# A nanobody against a Streptomyces LytR-type protein: reading the interface residue by residue

## The target and its site

The target is a LytR cell envelope-related transcriptional attenuator from Streptomyces, a member of a protein family best known for its work on the bacterial cell wall. The chain used here may be only one domain of it.

Target sequence: MSMQEAAEEADKIVSSTMRAVKPPVAWAHSVSSESSCGTSGEGTRTGSVTRRAAVLTVISDERRGNFLGVLERHWKKSGYEITSVRNHPDNPAIFAATPDDFRMSLEVGYKGQVFLDVTTPCVAESEVAPPNPEPGEPEYTGEKPPLPDRRSDFWSARTPVTSGGSESTAN

The binder is a nanobody, a single antibody domain that meets its target mainly through three loops, CDR1 to CDR3. Its residues are numbered simply along the chain, not by an antibody scheme.

Starting nanobody: QVQLVESGGGLVRTGGSLRLSCAASGSLSGIYSTKWYRQAPGLQREWIATIFGFGETQYASSVEGRFTGSRENEETVYLYLNNLEPEDTAVYYCEVEDKGLGRAYWGQGTQVTVSS

Here is the predicted structure of the unmutated complex.
């Protein structure tokens, strides 16, 4: 497996992760990066790619648990292992790994930022093209994405999720 | 304006242990990570570990089980190097990536030498 092939697989993980979120969220690519991993025992140079995304939809404090829960269930259904869960009130996070050692982190940041990173295993060094978006996905610009600024009736709501009706109206 | 100071390198025998530290000064956001790299003479710099802002860790397979990262506080992380082998001889570097600010900072490195 080359770094380019691993990066394409990381892009599929980003795409499937964002598509698992219902209702849909807006998101953008963040800067993609590469690191050398040194030389293998066979003398092959190796490297790793990190593909990054940022959520642009404003996810309220009240909906944050639902958002993280959707991703956790999606990753489990995909056969990934959840390696850590951070239950911090302001900066919760979920970490996971695929059987092939692709490592994912989703972190809620300062000022409501939400970041998704997918880091490939150390694989054979190659040139790496920018993310090639699928139809309906954002284009890669190489620029830092803006702070979340897209409202969603569901994700930005400040009322609890209830089934079948509104009993949360305490008036 | 973040400055990084690495320390804890030195000479140790095979099977020995060392504790490296990376101390950051300045302001970091609530989302940052510290990455450890190493570079042996004549080889490329190699990623070995990541310690996230609240202590979560990821390791390269070459060091998993032998190296342990921990976060002391917002400014300081440690990398514990156990069961060291001559192949672990390298200059060890830390990098702090601040996702909230979109910036990365590097230290100058600390030498680890493992004798037979």
């Amino acid at each position: 497996m080359s770094m380019q092939e691993a990066a394409e697989e990381a892009d599929k993980i980003v795409s499937s992760t964002m598509r698992a979120v219902k209702p849909p969220v807006a998101w953008a690519h963040s800067v993609s990066s590469e690191s050398s991993c040194g030389t293998s025992g066979e003398g092959t140079r190796t490297g790793s790619v990190t593909r990054r995304a940022a959520v642009l939809t404003v996810i309220s404090d009240e909906r944050r648990g639902n958002f993280l829960g959707v991703l956790e269930r999606h990753w489990k259904k995909s056969g990934y292992e959840i390696t850590s869960v951070r239950n911090h009130p302001d900066n919760p996070a979920i970490f996971a790994a695929t059987p092939d050692d692709f490592r994912m982190s989703l972190e809620v940041g300062y000022k409501g930022q939400v970041f998704l990173d997918v880091t490939t295993p150390c694989v054979a060094e190659s040139e790496v093209a920018p993310p090639n978006p699928e139809p309906g996905e954002p284009e890669y610009t190489g620029e830092k994405p803006p702070l979340p600024d897209r409202r969603s009736d569901f994700w930005s709501a400040r009322t609890p999720v209830t089934s079948g009706g509104s009993e949360s109206t305490a008036n | 304006q973040v400055q990084l100071v690495e320390s804890g390198g030195g000479l140790v025998r095979t099977g020995g242990s060392l504790r490296l530290s990376c101390a950051a000064s300045g302001s970091l956001s609530g989302i940052y990570s510290t990455k450890w790299y190493r570079q042996a003479p004549g080889l490329q710099r190699e990623w070995i570990a990541t310690i996230f802002g609240f202590g979560e860790t990821q390791y390269a397979s070459s060091v998993e089980g032998r190296f342990t990262g921990s976060r002391e506080n917002e400014e300081t992380v440690y990398l514990y190097l156990n069961n060291l082998e001559p192949e672990d001889t390298a200059v060890y570097y830390c990098e702090v990536e601040d996702k909230g600010l979109g910036r990365a900072y590097w230290g100058q490195g600390t030498q680890v030498t493992v004798s037979s």

Nothing here is measured: the structures come from a prediction model, and the effect of each change is inferred from how that model rates the interface.

The site is mostly a strand surface with a few loops at its rim. It is rich in arginine, with R45, R52, R86 and R103 all exposed. Between the charges lie greasy spots at F95, V108 and F115, and two acids, E107 and D117, add negative charge.

The starting nanobody answers these features in kind. In CDR1, its I31 lies against target residues E107, V108, G109 and F115. In CDR2, F52 covers F95, F54 rests on R86, H88 and N91, and E56 forms a salt bridge with R86. In CDR3, E97 pairs with R52 and K99 with E107 and D117. Framework residues 44 to 47 run along target residues S36, C37 and R45. This nanobody is the first template, and a design replaces the template only when it is predicted to bind better.

## The CDR1 tip and the CDR2 phenylalanine

The first design carries G30→D in CDR1. G30 has no side chain and only grazes target residues N91 and Y110. The predicted effect of G30→D on binding is strongly negative, and the template stays. The model no longer settles on a reliable placement, so no new contacts can be read. A likely reason is that aspartate brings a negative charge to a spot where both neighbors are neutral.

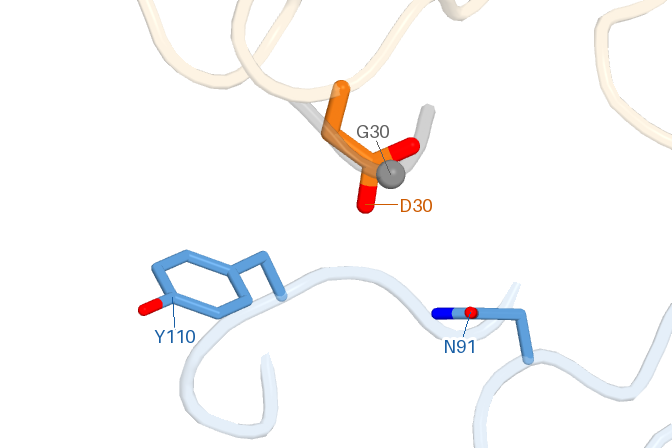
G30→D near target residues N91 and Y110, with the old side chain in gray, the new one in orange and the target in blue. Only one of the repeated predictions is pictured each time, with dashes for its possible hydrogen bonds; a bond that most other predictions lack is treated as absent in the text.

Next comes F54→Q in CDR2. F54 lies across R86, H88 and N91 of the target. F54→Q yields a binder that, compared to the template, is predicted to grip the target far less firmly, so the starting nanobody is kept. The interface is not predicted with any confidence. Glutamine is polar and has no aromatic ring, which probably costs the broad contact that F54 makes.

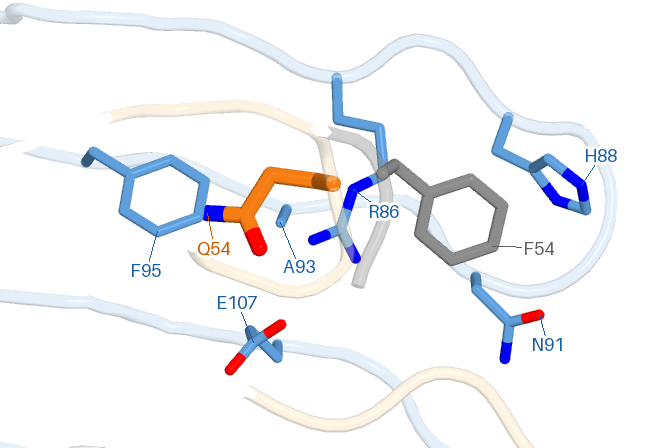
F54→Q laid onto the earlier pose, with target residues R86, H88, N91 and F95 among those drawn.

The following design has I31→Q in CDR1. I31 sits against E107, V108, G109 and F115 of the target. As a result of I31→Q, predicted affinity falls sharply, and the template is unchanged. Again the binder cannot be placed dependably. The inference is that a polar side chain is a poor substitute for a greasy one beside V108 and F115.

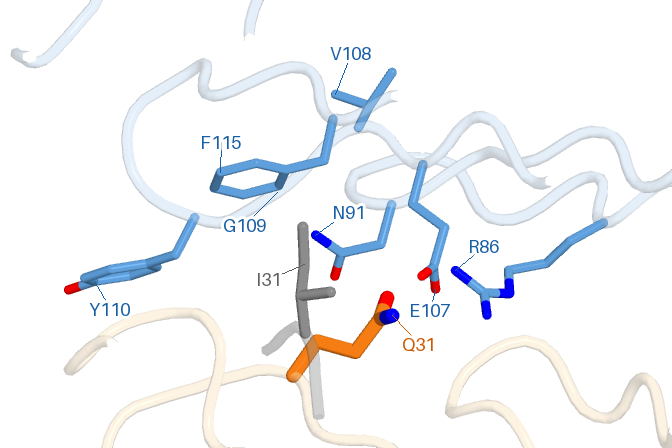
I31→Q laid onto the earlier pose, with target residues E107, V108, G109 and F115 among those drawn.

## Combined changes across the loops

I31→E/Y59→F/G100→I touches all three loops. I31 has the contacts just described, Y59 hydrogen-bonds to target R103 through its backbone, and G100 lightly touches Q113 and K144. The predicted effect of the three changes on binding is strongly negative, and the design is dropped. The nanobody also sits differently on the target: E31 now forms a salt bridge with R52, I100 rests on C37 and S48, and F59 has no lasting contact. Glutamate's charge may be what unseats residue 31 from its greasy surroundings, but the three changes cannot be told apart.

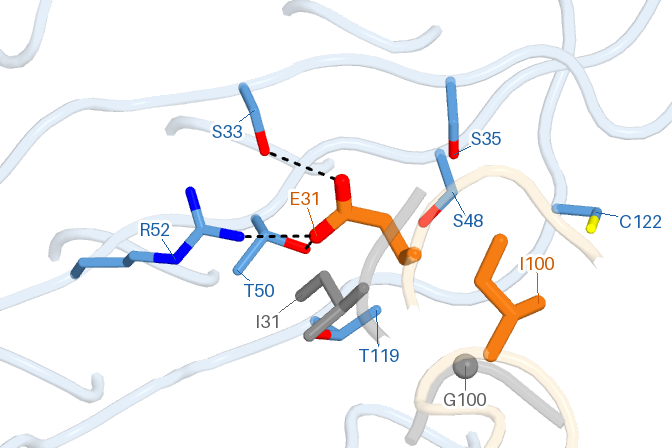
I31→E and G100→I in the new pose with the old binder laid onto it, and target residues S35, S48, R52 and C122 among those drawn.

E56→D/Q58→N/L101→R alters two CDR2 residues and one in CDR3. E56 pairs with target R86 and also touches F95, Q58 lies on R103, and L101 makes a backbone hydrogen bond to K144. The triple change yields a binder that, compared to the template, is predicted to hold the target far less firmly, and the starting nanobody carries on. No trustworthy interface emerges. Aspartate and asparagine are each shorter than the residues they replace and may not reach their arginines as well, though the share of each change is unknown.

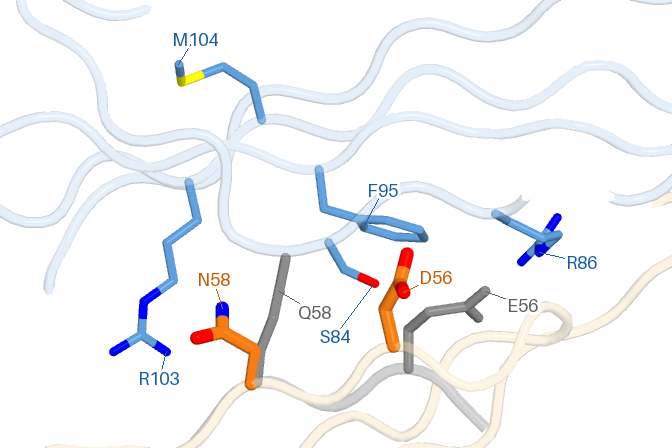
E56→D and Q58→N laid onto the earlier pose, with target residues R86, F95 and R103 among those drawn.

I31→Y/F52→Y/F54→Y puts a tyrosine at three hydrophobic positions. I31 faces E107, V108, G109 and F115, F52 covers F95, and F54 rests on R86, H88 and N91. As a result, predicted affinity drops by a large margin, and the template holds its place. The model gives no dependable pose. Each tyrosine adds a polar hydroxyl where the template is purely hydrophobic, which may be the shared problem, but this design cannot say which position matters most.

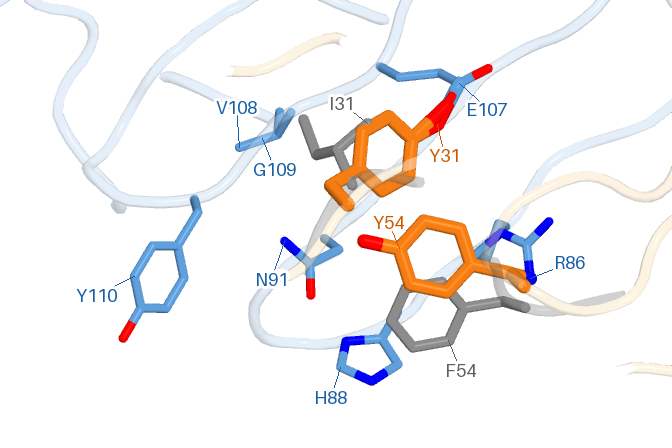
I31→Y and F54→Y, with target residues R86, H88, N91, E107 and Y110 among those drawn.

L101→V is a single change in CDR3. L101 contacts target K144 through a backbone hydrogen bond, with no steady side-chain contact. The predicted effect of L101→V on binding is strongly negative, and the change is not kept. The placement becomes unreliable. The contacts do not explain this, since valine has the same backbone and is just as greasy, only smaller.

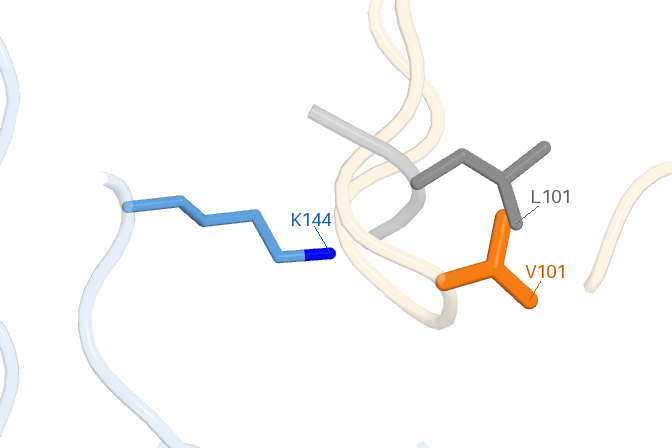
L101→V beside target residue K144.

K35→Y/F52→L/E56→T spans CDR1 and CDR2. K35 sits close to target R52, a like charge, F52 covers F95, and E56 pairs with R86. The combination yields a binder that, compared to the template, is predicted to grip the target much less firmly, and the starting nanobody remains in use. Its interface cannot be read with confidence. Threonine cannot offer R86 a negative charge, which is a plausible part of the loss, but the other two changes may contribute.

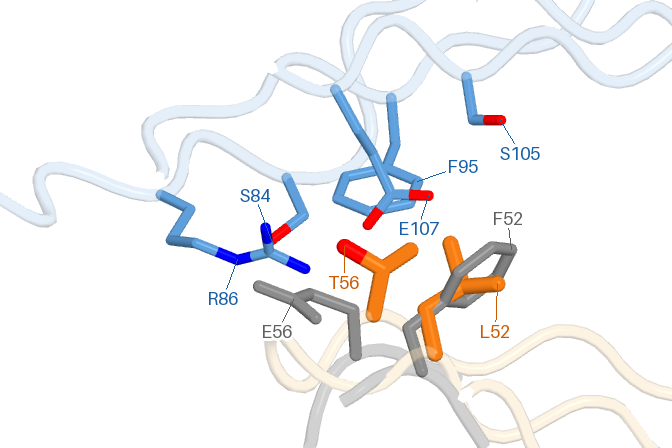
F52→L and E56→T laid onto the earlier pose, with target residues R86, F95 and E107 among those drawn.

## CDR2 over R86 and F95

F52→Y now stands alone. F52 lies on target F95. As a result of F52→Y, predicted affinity decreases, plainly but not drastically, and the template stays. Y52 still covers F95, so the contacts do not account for the loss. The added hydroxyl is the only chemical difference, and it may simply be unwelcome there.

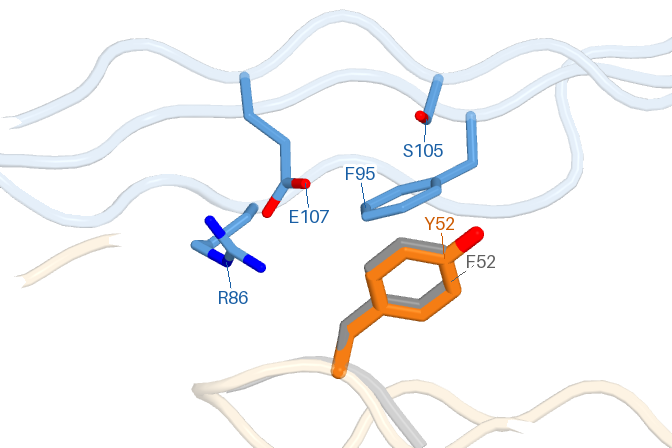
F52→Y near target residues R86, F95, S105 and E107.

F54→V keeps position 54 hydrophobic but makes it much smaller. F54 spreads over target residues R86, H88 and N91. The predicted effect of F54→V on binding is strongly negative, so phenylalanine stays. The model finds no firm arrangement. Since valine is greasy too, the likelier loss is the size and aromatic character of the ring.

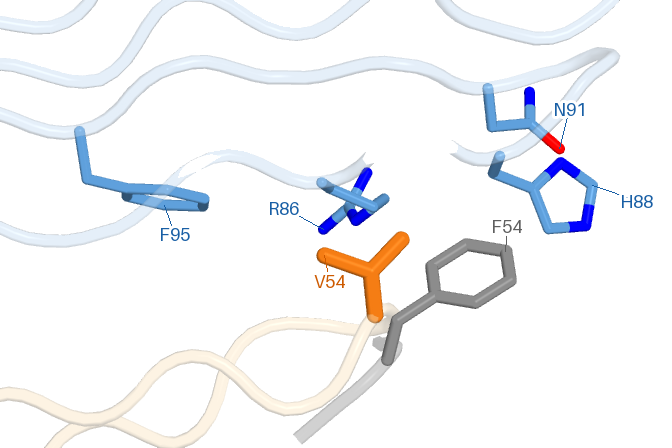
F54→V laid onto the earlier pose, with target residues R86, H88, N91 and F95.

F54→N/E56→D/Q58→E changes three CDR2 residues at once. F54 touches R86, H88 and N91, E56 pairs with R86, and Q58 lies on R103. The trio yields a binder that, compared to the template, is predicted to grip the target far less firmly, and it is set aside. No interface can be trusted here either. Losing the ring at position 54 is a reasonable suspect, but its part cannot be separated from the others.

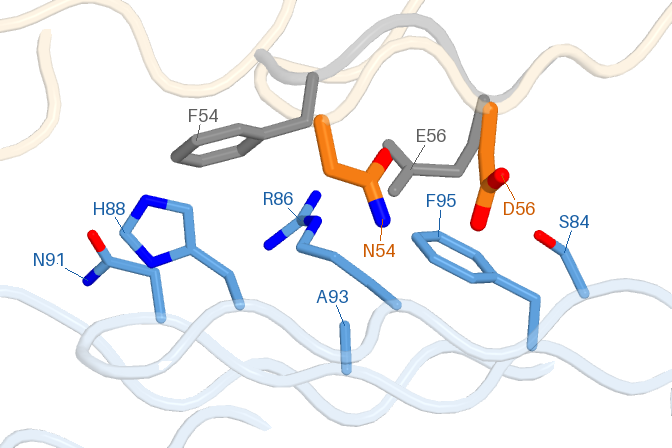
F54→N and E56→D laid onto the earlier pose, with target residues R86, H88, N91 and F95 among those drawn.

## CDR1, CDR2 and CDR3 around the charged strands

I31→Y tests the CDR1 tyrosine by itself. I31 fits against E107, V108, G109 and F115 of the target. As a result of I31→Y, predicted affinity falls by a large margin, and isoleucine is retained. Yet Y31 makes hydrogen bonds to R86 and E107 and touches E107, G109, Y110 and F115, while the binder's E56 also leans on R86. The contact with V108 is gone. More contacts do not mean a better prediction here; tyrosine's bulk and polarity may suit this spot poorly.

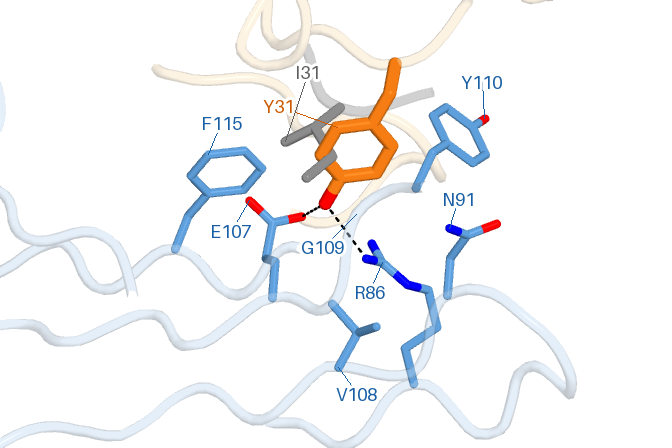
I31→Y, with target residues R86, E107, G109, Y110 and F115 among those drawn.

K99→H is in CDR3. K99 forms salt bridges with target acids E107 and D117 and lies along F115. The predicted effect of K99→H on binding is strongly negative, and the lysine is kept. The pose loses its certainty. Histidine is shorter and usually uncharged at neutral pH, so it is probably a weaker partner for two acids.

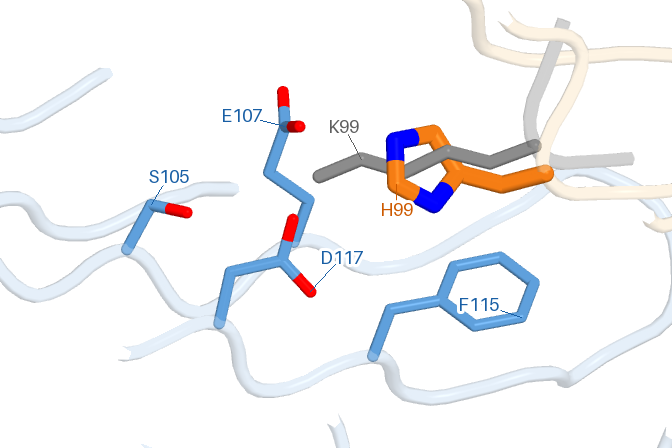
K99→H near target residues S105, E107, F115 and D117.

E56→A removes the CDR2 acid alone. E56 pairs with target R86 and touches F95. E56→A yields a binder that, compared to the template, is predicted to grip the target far less firmly, so glutamate remains. No clear interface is left to inspect. The simplest inference is that R86 needs a negative partner, which alanine cannot supply.

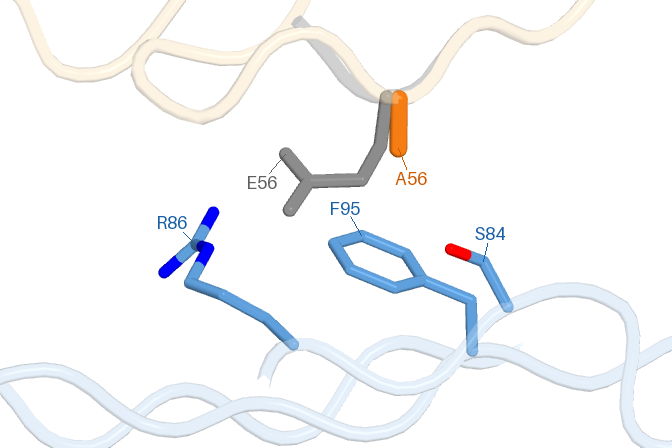
E56→A laid onto the earlier pose, with target residues S84, R86 and F95.

## CDR1 and CDR3 together

G30→I/I31→L/E97→Y joins two CDR1 changes to one in CDR3. G30 barely meets N91 and Y110, I31 contacts E107, V108, G109 and F115, and E97 forms a salt bridge with target R52. As a result of the three changes, predicted affinity increases plainly, and this design becomes the new template. I30 now rests on N91, L31 keeps E107, G109 and F115 but not V108, and Y97 lies against R52. In the framework, Y37 touches target S35, and Q44 gains contacts with G38 and T46. The backbone bond from L101 to K144 disappears. An aromatic ring can pack well on arginine, which may offset the lost salt bridge, but the gain belongs to the set.

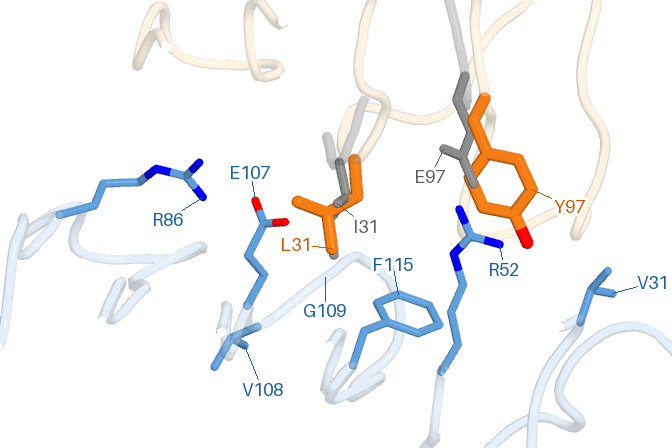
I31→L and E97→Y, with target residues R52, E107, G109 and F115 among those drawn.

K99→I is made on this new template. K99 still bridges to target E107 and D117 and lies along F115. The predicted effect of K99→I on binding is strongly negative, and the template is unchanged. The model cannot place this binder reliably. Isoleucine could still suit F115, but it has no charge for the two acids, which is probably what counts.

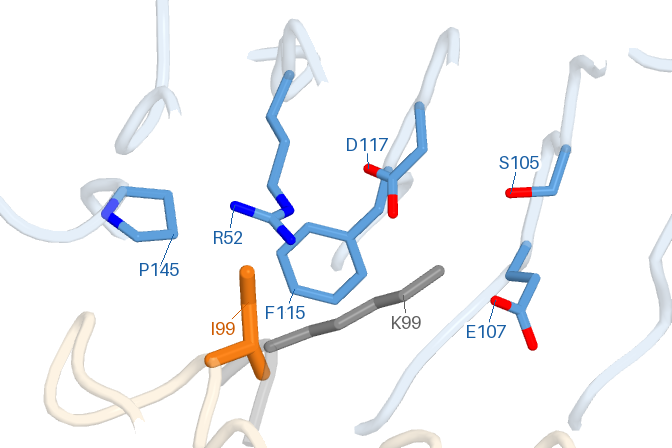
K99→I laid onto the earlier pose, with target residues E107, F115 and D117 among those drawn.

L31→I changes only the CDR1 leucine. L31 touches E107, G109 and F115 of the target. L31→I yields a binder that, compared to the template, is predicted to grip the target more firmly, by a plain margin, and it becomes the template. I31 rests on E107, G109 and F115 and regains V108. Both side chains are equally greasy and similar in size, so the branched shape of isoleucine probably fits better here.

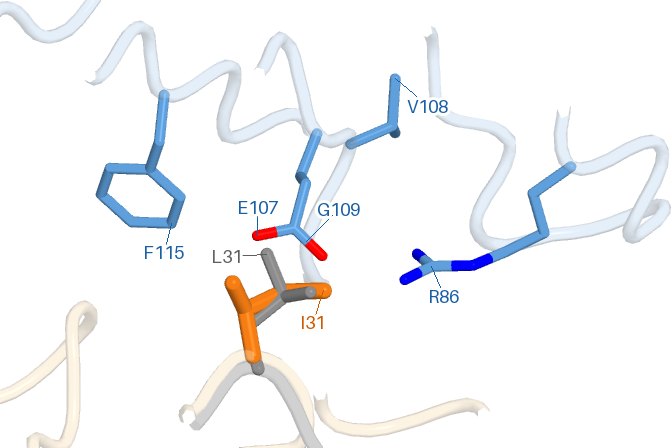
L31→I, with target residues E107, V108, G109 and F115 among those drawn.

## The final interface

This last design is the best of the run, and it is predicted to bind far better than the starting nanobody. It differs from the start at only two positions, I30 and Y97, because residue 31 is isoleucine again.

Final nanobody: QVQLVESGGGLVRTGGSLRLSCAASGSLSIIYSTKWYRQAPGLQREWIATIFGFGETQYASSVEGRFTGSRENEETVYLYLNNLEPEDTAVYYCEVYDKGLGRAYWGQGTQVTVSS

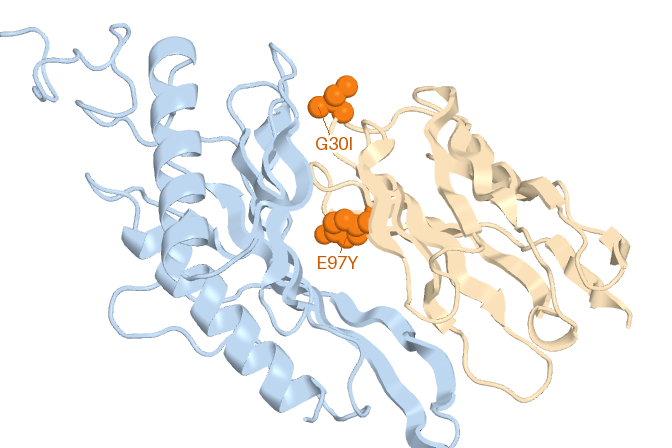
The whole final complex, with the target in pale blue, the binder in pale orange and the side chains that differ from the start as orange spheres.

## What this target wants from a binder

The predictions favor a binder that matches the site's charges and covers its greasy patches. At position 31, facing V108 and F115, isoleucine does best: leucine is weaker in a direct swap, and glutamine and tyrosine each fail alone. At 54, a phenylalanine over R86, H88 and N91 is favored, since neither glutamine nor valine replaces it. At 52, phenylalanine over F95 is preferred to tyrosine.

Charge matters just as much. Position 56 needs an acid for R86, and glutamate is the safe choice, since aspartate appears only in combinations. Position 99 needs lysine for E107 and D117; neither histidine nor isoleucine serves.

Isoleucine at 30 and tyrosine at 97, beside N91 and R52, are favored as a pair, though their separate shares are unknown. Aspartate at 30 is best avoided. Leucine at 101 is worth keeping, for reasons the contacts do not reveal. The framework contacts of residues 44 to 47 are untested, and positions 35, 58, 59 and 100 change only in combinations, so advice there would be a guess.